# Fitting a nanobody to acyl carrier protein

This site on bacterial acyl carrier protein poses a mixed chemical problem. Its helices expose greasy methionine, valine and leucine side chains among negatively charged aspartates and glutamates. A binder has to cover the greasy surface while making up for any water it strips from those charges.

The target sequence: MQDFPIEELYRIMSEVFMQYDFAFRPDMGAKDVPGWDSLNHSVLMMDIGNATGVDLSPEETAKLPSIGALHALILERMAQLG

The starting nanobody: QVQLVESGGGLVQPGGSLRLSCVASGFILSSYNMNWFRQAPGKEREFVAGVRLRTGRTYYADSVKGRFTVSRDDAKNTVYLQMNSLKPEDTGVYYCKRYSRSEGRNLWGQGTQVTVSS

In silico complex, binder last:
Amino acid sequence: MQDFPIEELYRIMSEVFMQYDFAFRPDMGAKDVPGWDSLNHSVLMMDIGNATGVDLSPEETAKLPSIGALHALILERMAQLG
Amino acid sequence: QVQLVESGGGLVQPGGSLRLSCVASGFILSSYNMNWFRQAPGKEREFVAGVRLRTGRTYYADSVKGRFTVSRDDAKNTVYLQMNSLKPEDTGVYYCKRYSRSEGRNLWGQGTQVTVSS
Repeated sequence: MQDFPIEELYRIMSEVFMQYDFAFRPDMGAKDVPGWDSLNHSVLMMDIGNATGVDLSPEETAKLPSIGALHALILERMAQLG
Repeated sequence: QVQLVESGGGLVQPGGSLRLSCVASGFILSSYNMNWFRQAPGKEREFVAGVRLRTGRTYYADSVKGRFTVSRDDAKNTVYLQMNSLKPEDTGVYYCKRYSRSEGRNLWGQGTQVTVSS
């Protein structure tokens, strides 16, 4: 089983959003995170793909309510690759 | 070692065209999602275009849609950015970039300067 802890998602997010001292939490949505606009959301999905092999649609994932929901989806899709 | 090297920048008049190249060494470029960013003096880097090389799907910033196109040559381990109808606001240093899980950070090229000026 591949491992992808939420802390690694936070690291990817910090690189995408240039938020190196920001305290991410699982209950946050995009409006809670500075710099999380539609363009950076697409970059985030591409960087997640490089990290995990999971190819997530920016459009599909834009509807998710929180970082925690995104992380859960990533884990679900990683399990389907196995 | 792992490197990304951009080239093809230069000085061009408004309305002109340039093609940028991003050559990868130390990894197979077509196995990754690749991004083009640019940075104008005094501004933060901004996304320009991205490509999911496994699927070929491309994404563009609104400011460049219809003018810029990403393409690739897998045999040369190279991604291109064709820039048409260039405007002064396209001026900046252009970088290609890939997120690296093993390093926990983005890998950036050195950049190539594009100057659009009359």

All structures and outcomes here come from computation, not from experiments. Each round swaps residues in the parent, the best design so far. Numbering runs sequentially along each chain rather than by an antibody scheme, and CDR1, CDR2 and CDR3 are the nanobody's binding loops.

## 1. What does Asn106Ser do in CDR3?

Asn106Ser makes predicted binding stronger and joins the parent. The asparagine only grazes the target's Glu15 and Asp47, whereas serine hydrogen-bonds to Glu15 through both its side chain and its backbone. The shorter residue probably lets that carboxylate approach both donors.

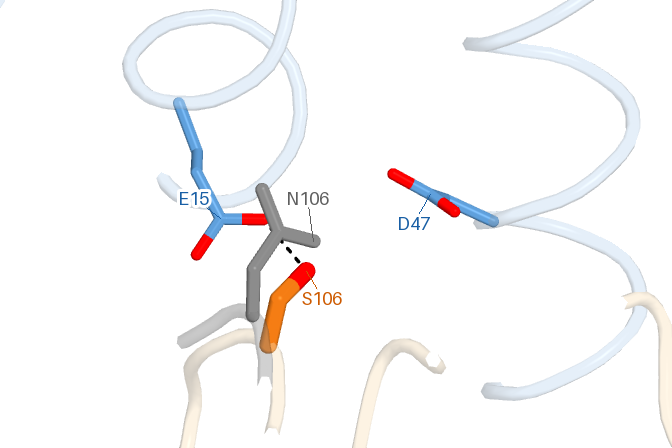
Asn106Ser beside Glu15 and Asp47, with the old side chain gray, the new one orange and target residues blue. Dashes in these pictures mark polar contacts in a single prediction; the description keeps to bonds found in a majority of the models.

## 2. How does Tyr32Trp + Gly50Leu + Tyr59Phe + Gly104Tyr fare?

This set scores far below the parent, with no reliable placement on the target. In the parent, Tyr32 rests on the target's Asn50, and Tyr59 on its Ser42, Met46 and Pro58. Gly50 and Gly104 skim target Met46 and Arg11, respectively. Large side chains at these glycines may crowd the interface, though no single swap can be blamed.

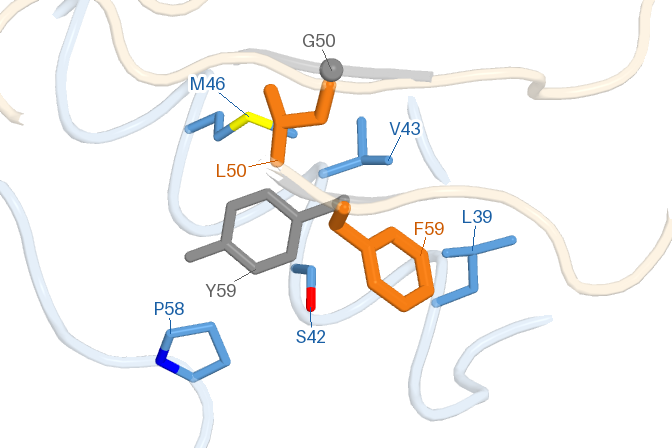
Tyr59Phe and Gly50Leu with target Ser42, Met46 and Pro58.

## 3. What happens with Arg52Thr in CDR2?

Arg52Thr scores about level with the parent, which keeps its arginine. Threonine gives up a hydrogen bond to the backbone of target Leu56 but still lies against Met46, suggesting that this bond adds little.

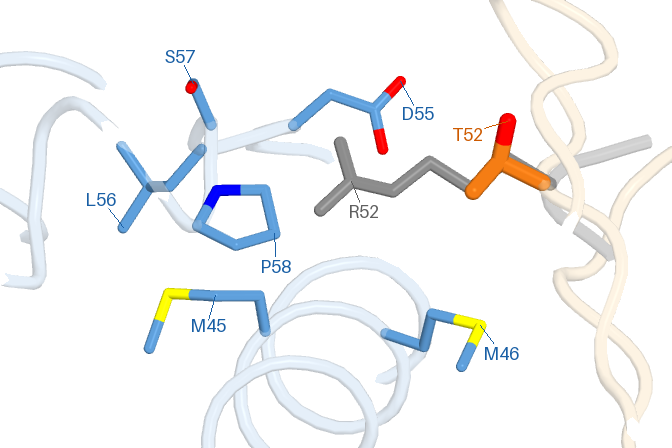
Arg52Thr with target Met46, Asp55 and Leu56.

## 4. How does CDR3 respond to Gly104Pro?

Predicted binding is far weaker with Gly104Pro. The glycine hardly touches target Arg11, and proline makes no lasting contact. Elsewhere, binder Arg101 loses its salt bridge to Glu8 and binder Ser106 its backbone bond to Glu15, although Lys97 gains a bridge to that same target Glu15. Proline's rigid backbone probably reshapes the loop.

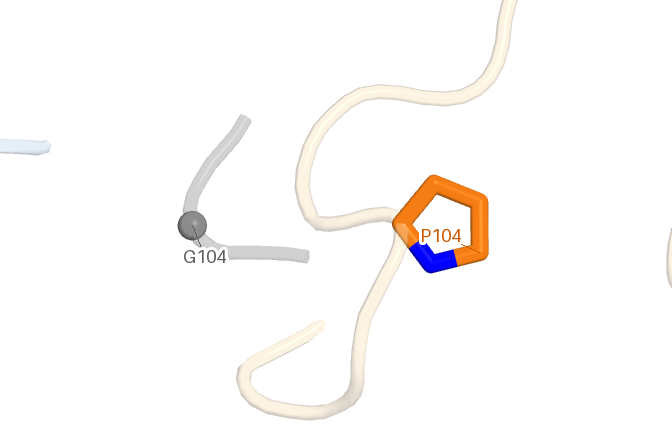
Gly104Pro, with no target residue near enough to draw.

## 5. What comes of Asn35Asp in CDR1?

Asn35Asp drops the design far below the parent and leaves its placement uncertain. The asparagine lightly touches the target's Val43, Met46 and Asp47. Aspartate is almost the same size, so the likely trouble is a negative charge next to both greasy side chains and another acid.

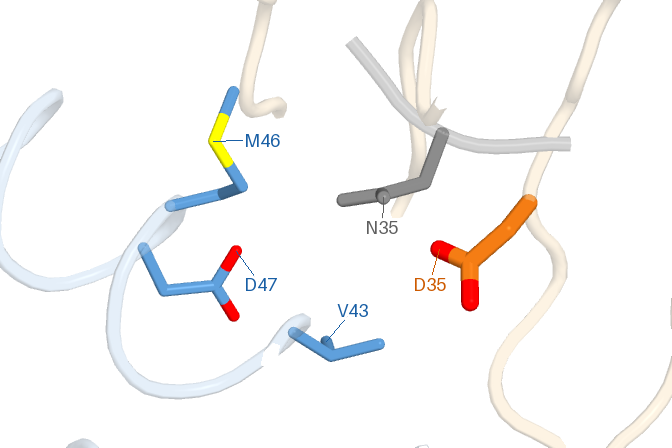
Asn35Asp with target Val43, Met46 and Asp47.

## 6. What does Ser106Glu change?

Ser106Glu makes predicted binding much weaker, and no dependable complex emerges. Serine's hydroxyl donates a hydrogen bond to target Glu15. Charged glutamate cannot do that and would be expected to repel the same partner.

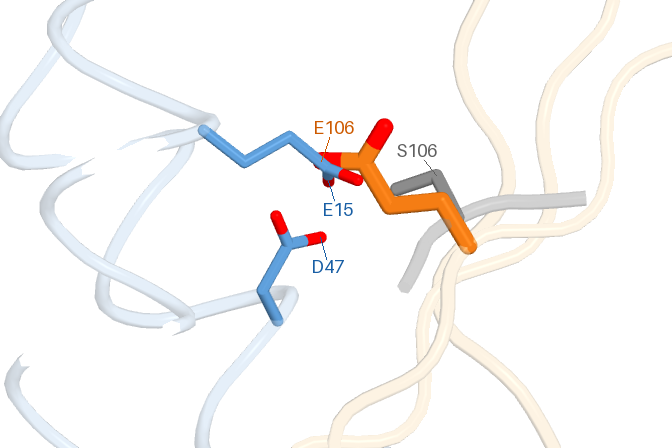
Ser106Glu with target Glu15 and Asp47.

## 7. Where does Asn33Ala + Arg54Ala + Arg57Pro + Tyr59Ile lead?

The combination scores above the parent, and all four swaps carry forward. In CDR1, Ala33 sheds asparagine's hydrogen bonds to target Asp55 and the Met46 backbone, yet keeps its packing on Met46 and its backbone bond to Asn50.

In CDR2, Ala54 rests on target Asp55 in place of a salt bridge, and Pro57 gives up the bridge to Glu59. Ile59 still covers the target's Ser42 and Met46 but no longer Pro58. Binder Leu53 gains contact with Asp55, while binder Arg52 loses its bond to the Leu56 backbone.

Exposed polar links compete with water, so trading them for compact nonpolar residues may cost little and allow a closer fit. The credit belongs to the group.

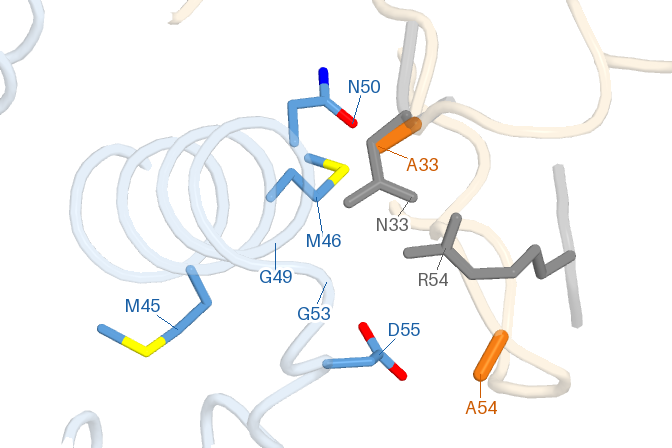
Asn33Ala and Arg54Ala with target Met46, Asn50 and Asp55.

## 8. What follows from Tyr32Trp + Ala33Gly + Ile59Thr + Tyr99Arg?

These swaps score far below the new parent, without a trustworthy bound structure. In CDR3, Tyr99 normally lies across the target's Ile12, Asp47 and Ala51, and arginine may be a poor substitute for its ring. Gly33 and Thr59 also offer less nonpolar surface to target Met46, so several losses could add up.

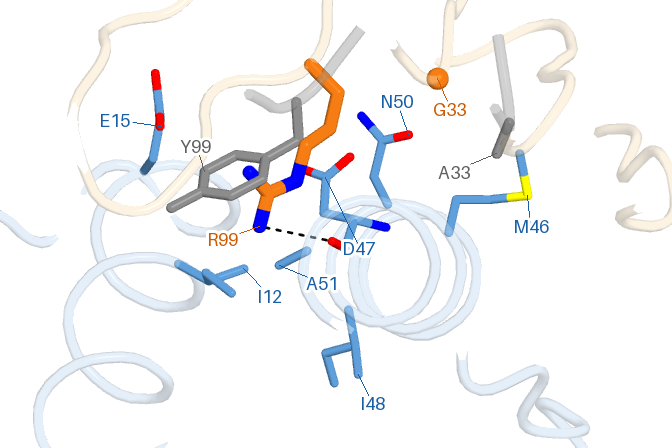
Tyr99Arg and Ala33Gly with target Ile12, Met46, Asp47 and Ala51.

## 9. How about Arg52Tyr + Lys97Ser + Arg98Phe + Tyr99Met?

Predicted binding is far weaker, and the placement is unresolved. In this parent, Arg52 pairs with target Asp55 and Lys97 with target Asp47, while Arg98 only brushes Asn50. Removing these positive charges along with the Tyr99 ring plausibly spoils the match to an acidic surface.

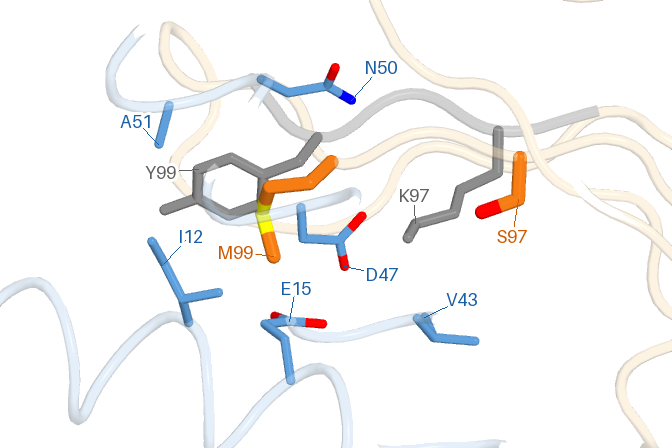
Tyr99Met and Lys97Ser with target Ile12, Asp47 and Ala51.

## 10. What does Ile28Thr + Ala54Arg + Tyr99Phe + Arg101Glu do?

This variant falls far below the parent and docks differently. The parent's Arg101 bridges to target Glu8 and hydrogen-bonds to the Asp3 backbone, whereas Glu101 lies against target Arg11. Phe99 moves to the target's Tyr10, Arg11, Ser14 and Phe24, and binder Arg54 ends up near the like charge of Arg11. Position 28 has no steady contact either way. The charge reversal at 101 is a reasonable suspect, but it is not tested alone.

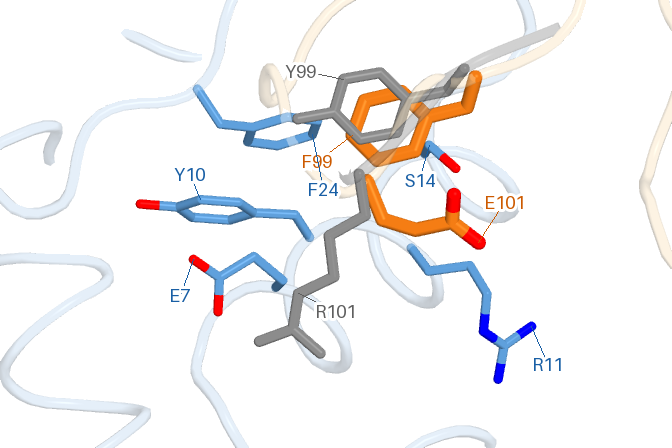
Tyr99Phe and Arg101Glu with target Tyr10, Arg11, Ser14 and Phe24.

## 11. How does Leu53Pro + Ala54Val + Lys97Gly + Arg98Thr compare?

It scores far below the parent and yields no convincing complex. Leu53 ordinarily covers the target's Gly49, Gly53 and Asp55, with binder Ala54 alongside. Proline could disturb that fit, and glycine at 97 cannot form the salt bridge to target Asp47.

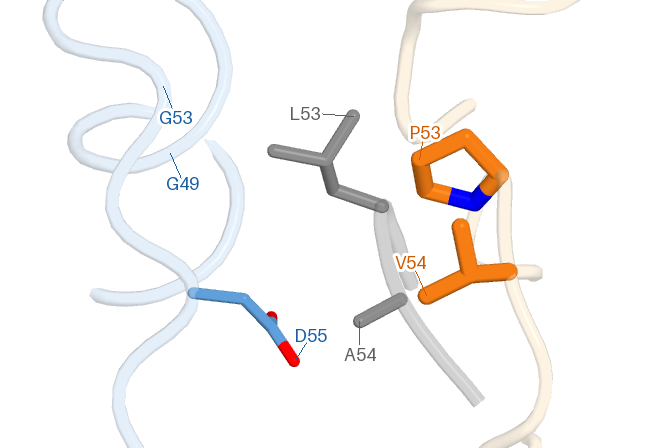
Leu53Pro and Ala54Val with target Gly49, Gly53 and Asp55.

## 12. What is the effect of Tyr32Ile + Arg52Phe + Ile59Met + Tyr99Ala?

Modelled binding is much weaker, with no clear docking arrangement. Alanine removes the ring that covers target Ile12 and Ala51, and phenylalanine has no charge to offer Asp55. The other swaps alter residues resting on the target's Asn50 and Met46, so the cause may be shared.

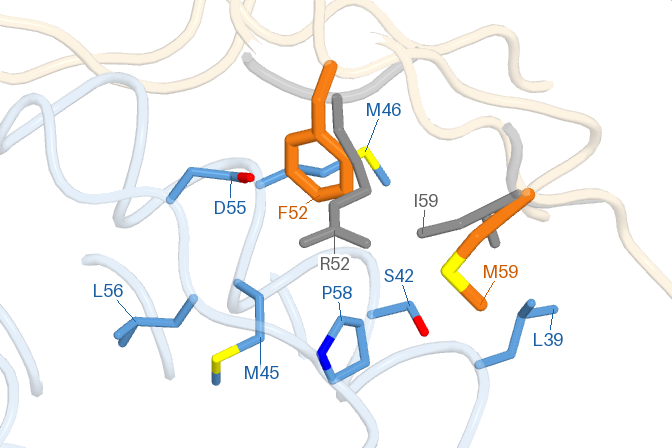
Arg52Phe and Ile59Met with target Ser42, Met46 and Asp55.

## 13. What happens with Gly50Leu + Arg52Lys + Arg105Lys + Ser106Gly?

The design lands far below the parent and cannot be placed with confidence. The lysines preserve positive charge near the target's Asp55 and Glu15. However, Gly106 lacks the hydroxyl that bonds to Glu15, and Leu50 may crowd target Met46, as suspected in round 2.

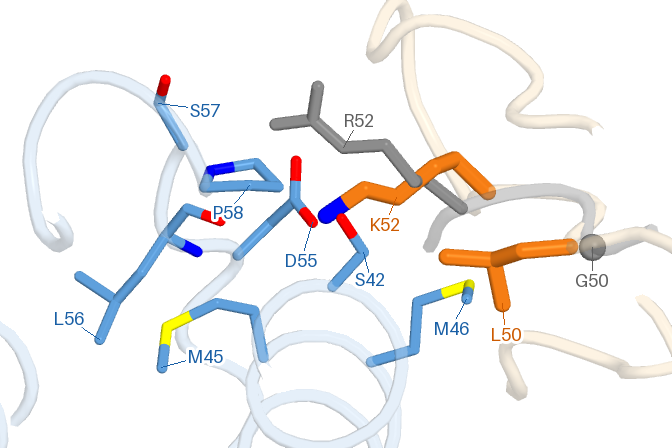
Arg52Lys and Gly50Leu with target Met46, Asp55 and Leu56.

## 14. What does Arg101Val do on its own?

Arg101Val makes predicted binding far weaker and shifts the nanobody on the target. Arginine's salt bridge to target Glu8, bond to the Asp3 backbone and packing on Ala51 give way to valine contacts with Glu7 and Arg11. A long, positive side chain here seems to help set the binder's orientation.

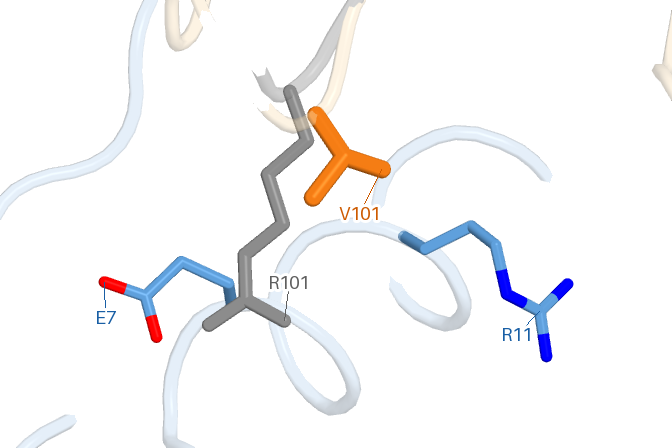
Arg101Val with target Glu7 and Arg11.

## 15. How does Arg52Thr + Lys97His + Arg98Lys + Tyr99Leu turn out?

Together they score far below the parent, leaving the complex ill-defined. Arg52Thr was neutral in an earlier parent, which points tentatively to CDR3. Histidine is shorter than lysine and mostly uncharged, a poorer partner for target Asp47, while leucine lacks tyrosine's broad face.

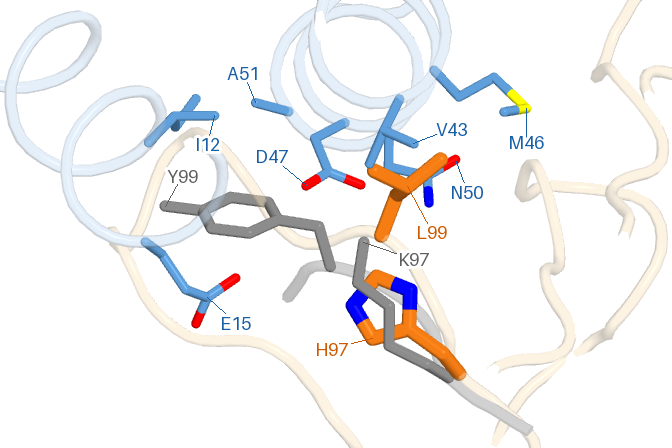
Tyr99Leu and Lys97His with target Ile12, Asp47 and Ala51.

## 16. What comes of Tyr32Thr + Arg52Asn + Leu53Gln + Ser106Trp?

Computed binding is far weaker, and no reliable placement is found. Tryptophan puts a bulky ring where serine fits against target Glu15. The other swaps shrink the side chain on target Asn50, remove a charge beside Asp55 and make the cover over Gly49 and Gly53 polar. Any of these could contribute.

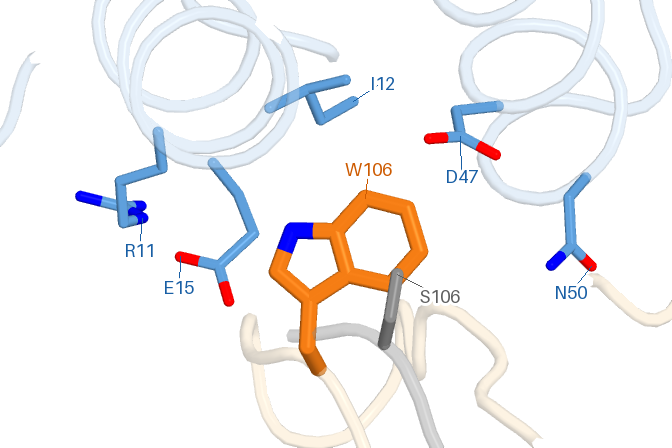
Ser106Trp with target Arg11, Ile12, Glu15 and Asp47.

## 17. Where does Gly50His + Ile59Glu + Tyr99His + Arg101Pro lead?

This set scores far below the parent, with its position on the target in doubt. It removes Arg101, whose replacement alone was costly in round 14, and shrinks the ring at 99. It also brings bulk and an acid toward target Met46, where both probably fit poorly.

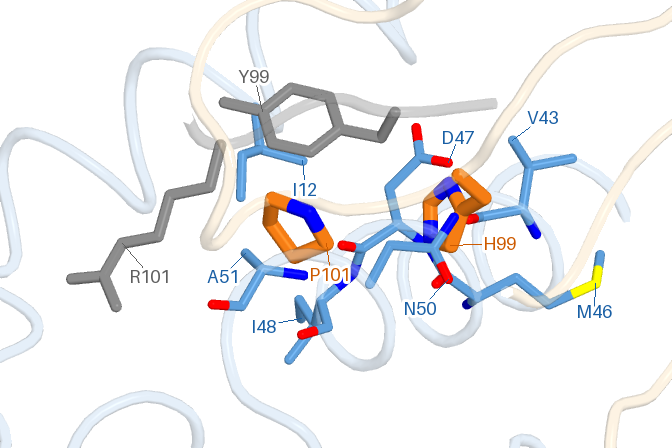
Tyr99His and Arg101Pro with target Ile12, Asp47 and Ala51.

## What does this target want from a binder?

The best design comes from round 7 and carries Asn33Ala + Arg54Ala + Arg57Pro + Tyr59Ile + Asn106Ser. Its predicted binding is far stronger than that of the starting nanobody, and its interface is modelled with confidence.

Its sequence: QVQLVESGGGLVQPGGSLRLSCVASGFILSSYAMNWFRQAPGKEREFVAGVRLATGPTIYADSVKGRFTVSRDDAKNTVYLQMNSLKPEDTGVYYCKRYSRSEGRSLWGQGTQVTVSS

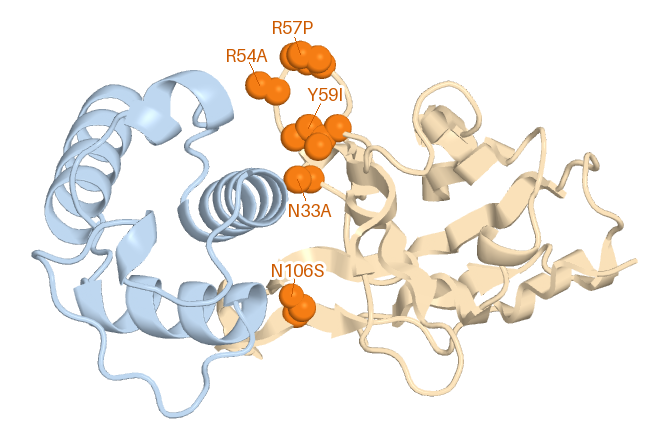
The final complex, with the target pale blue, the binder pale orange and side chains changed from the start as orange spheres.

The predictions favor nonpolar cover for the target's Met46 and its neighbors, supplied by binder Ala33, Ile59 and framework Phe47, with Leu53 and Ala54 against the nearby loop. Around that patch, they favor well-placed partners for the target's acids: a long, positive Arg101 for Glu8 and a small hydrogen-bond donor, Ser106, for Glu15. Binder Lys97 pairs with Asp47 and the Tyr99 ring spans Ile12 and Ala51, though neither is tested alone. Not every salt bridge is needed, since the best design does without those from binder positions 54 and 57.

The predictions disfavor acids at binder positions 35 and 106, proline at 104 and the loss of Arg101. Less certainly, since the evidence comes from combined swaps, they also argue against bulk at position 50 and against replacing Lys97 or Tyr99.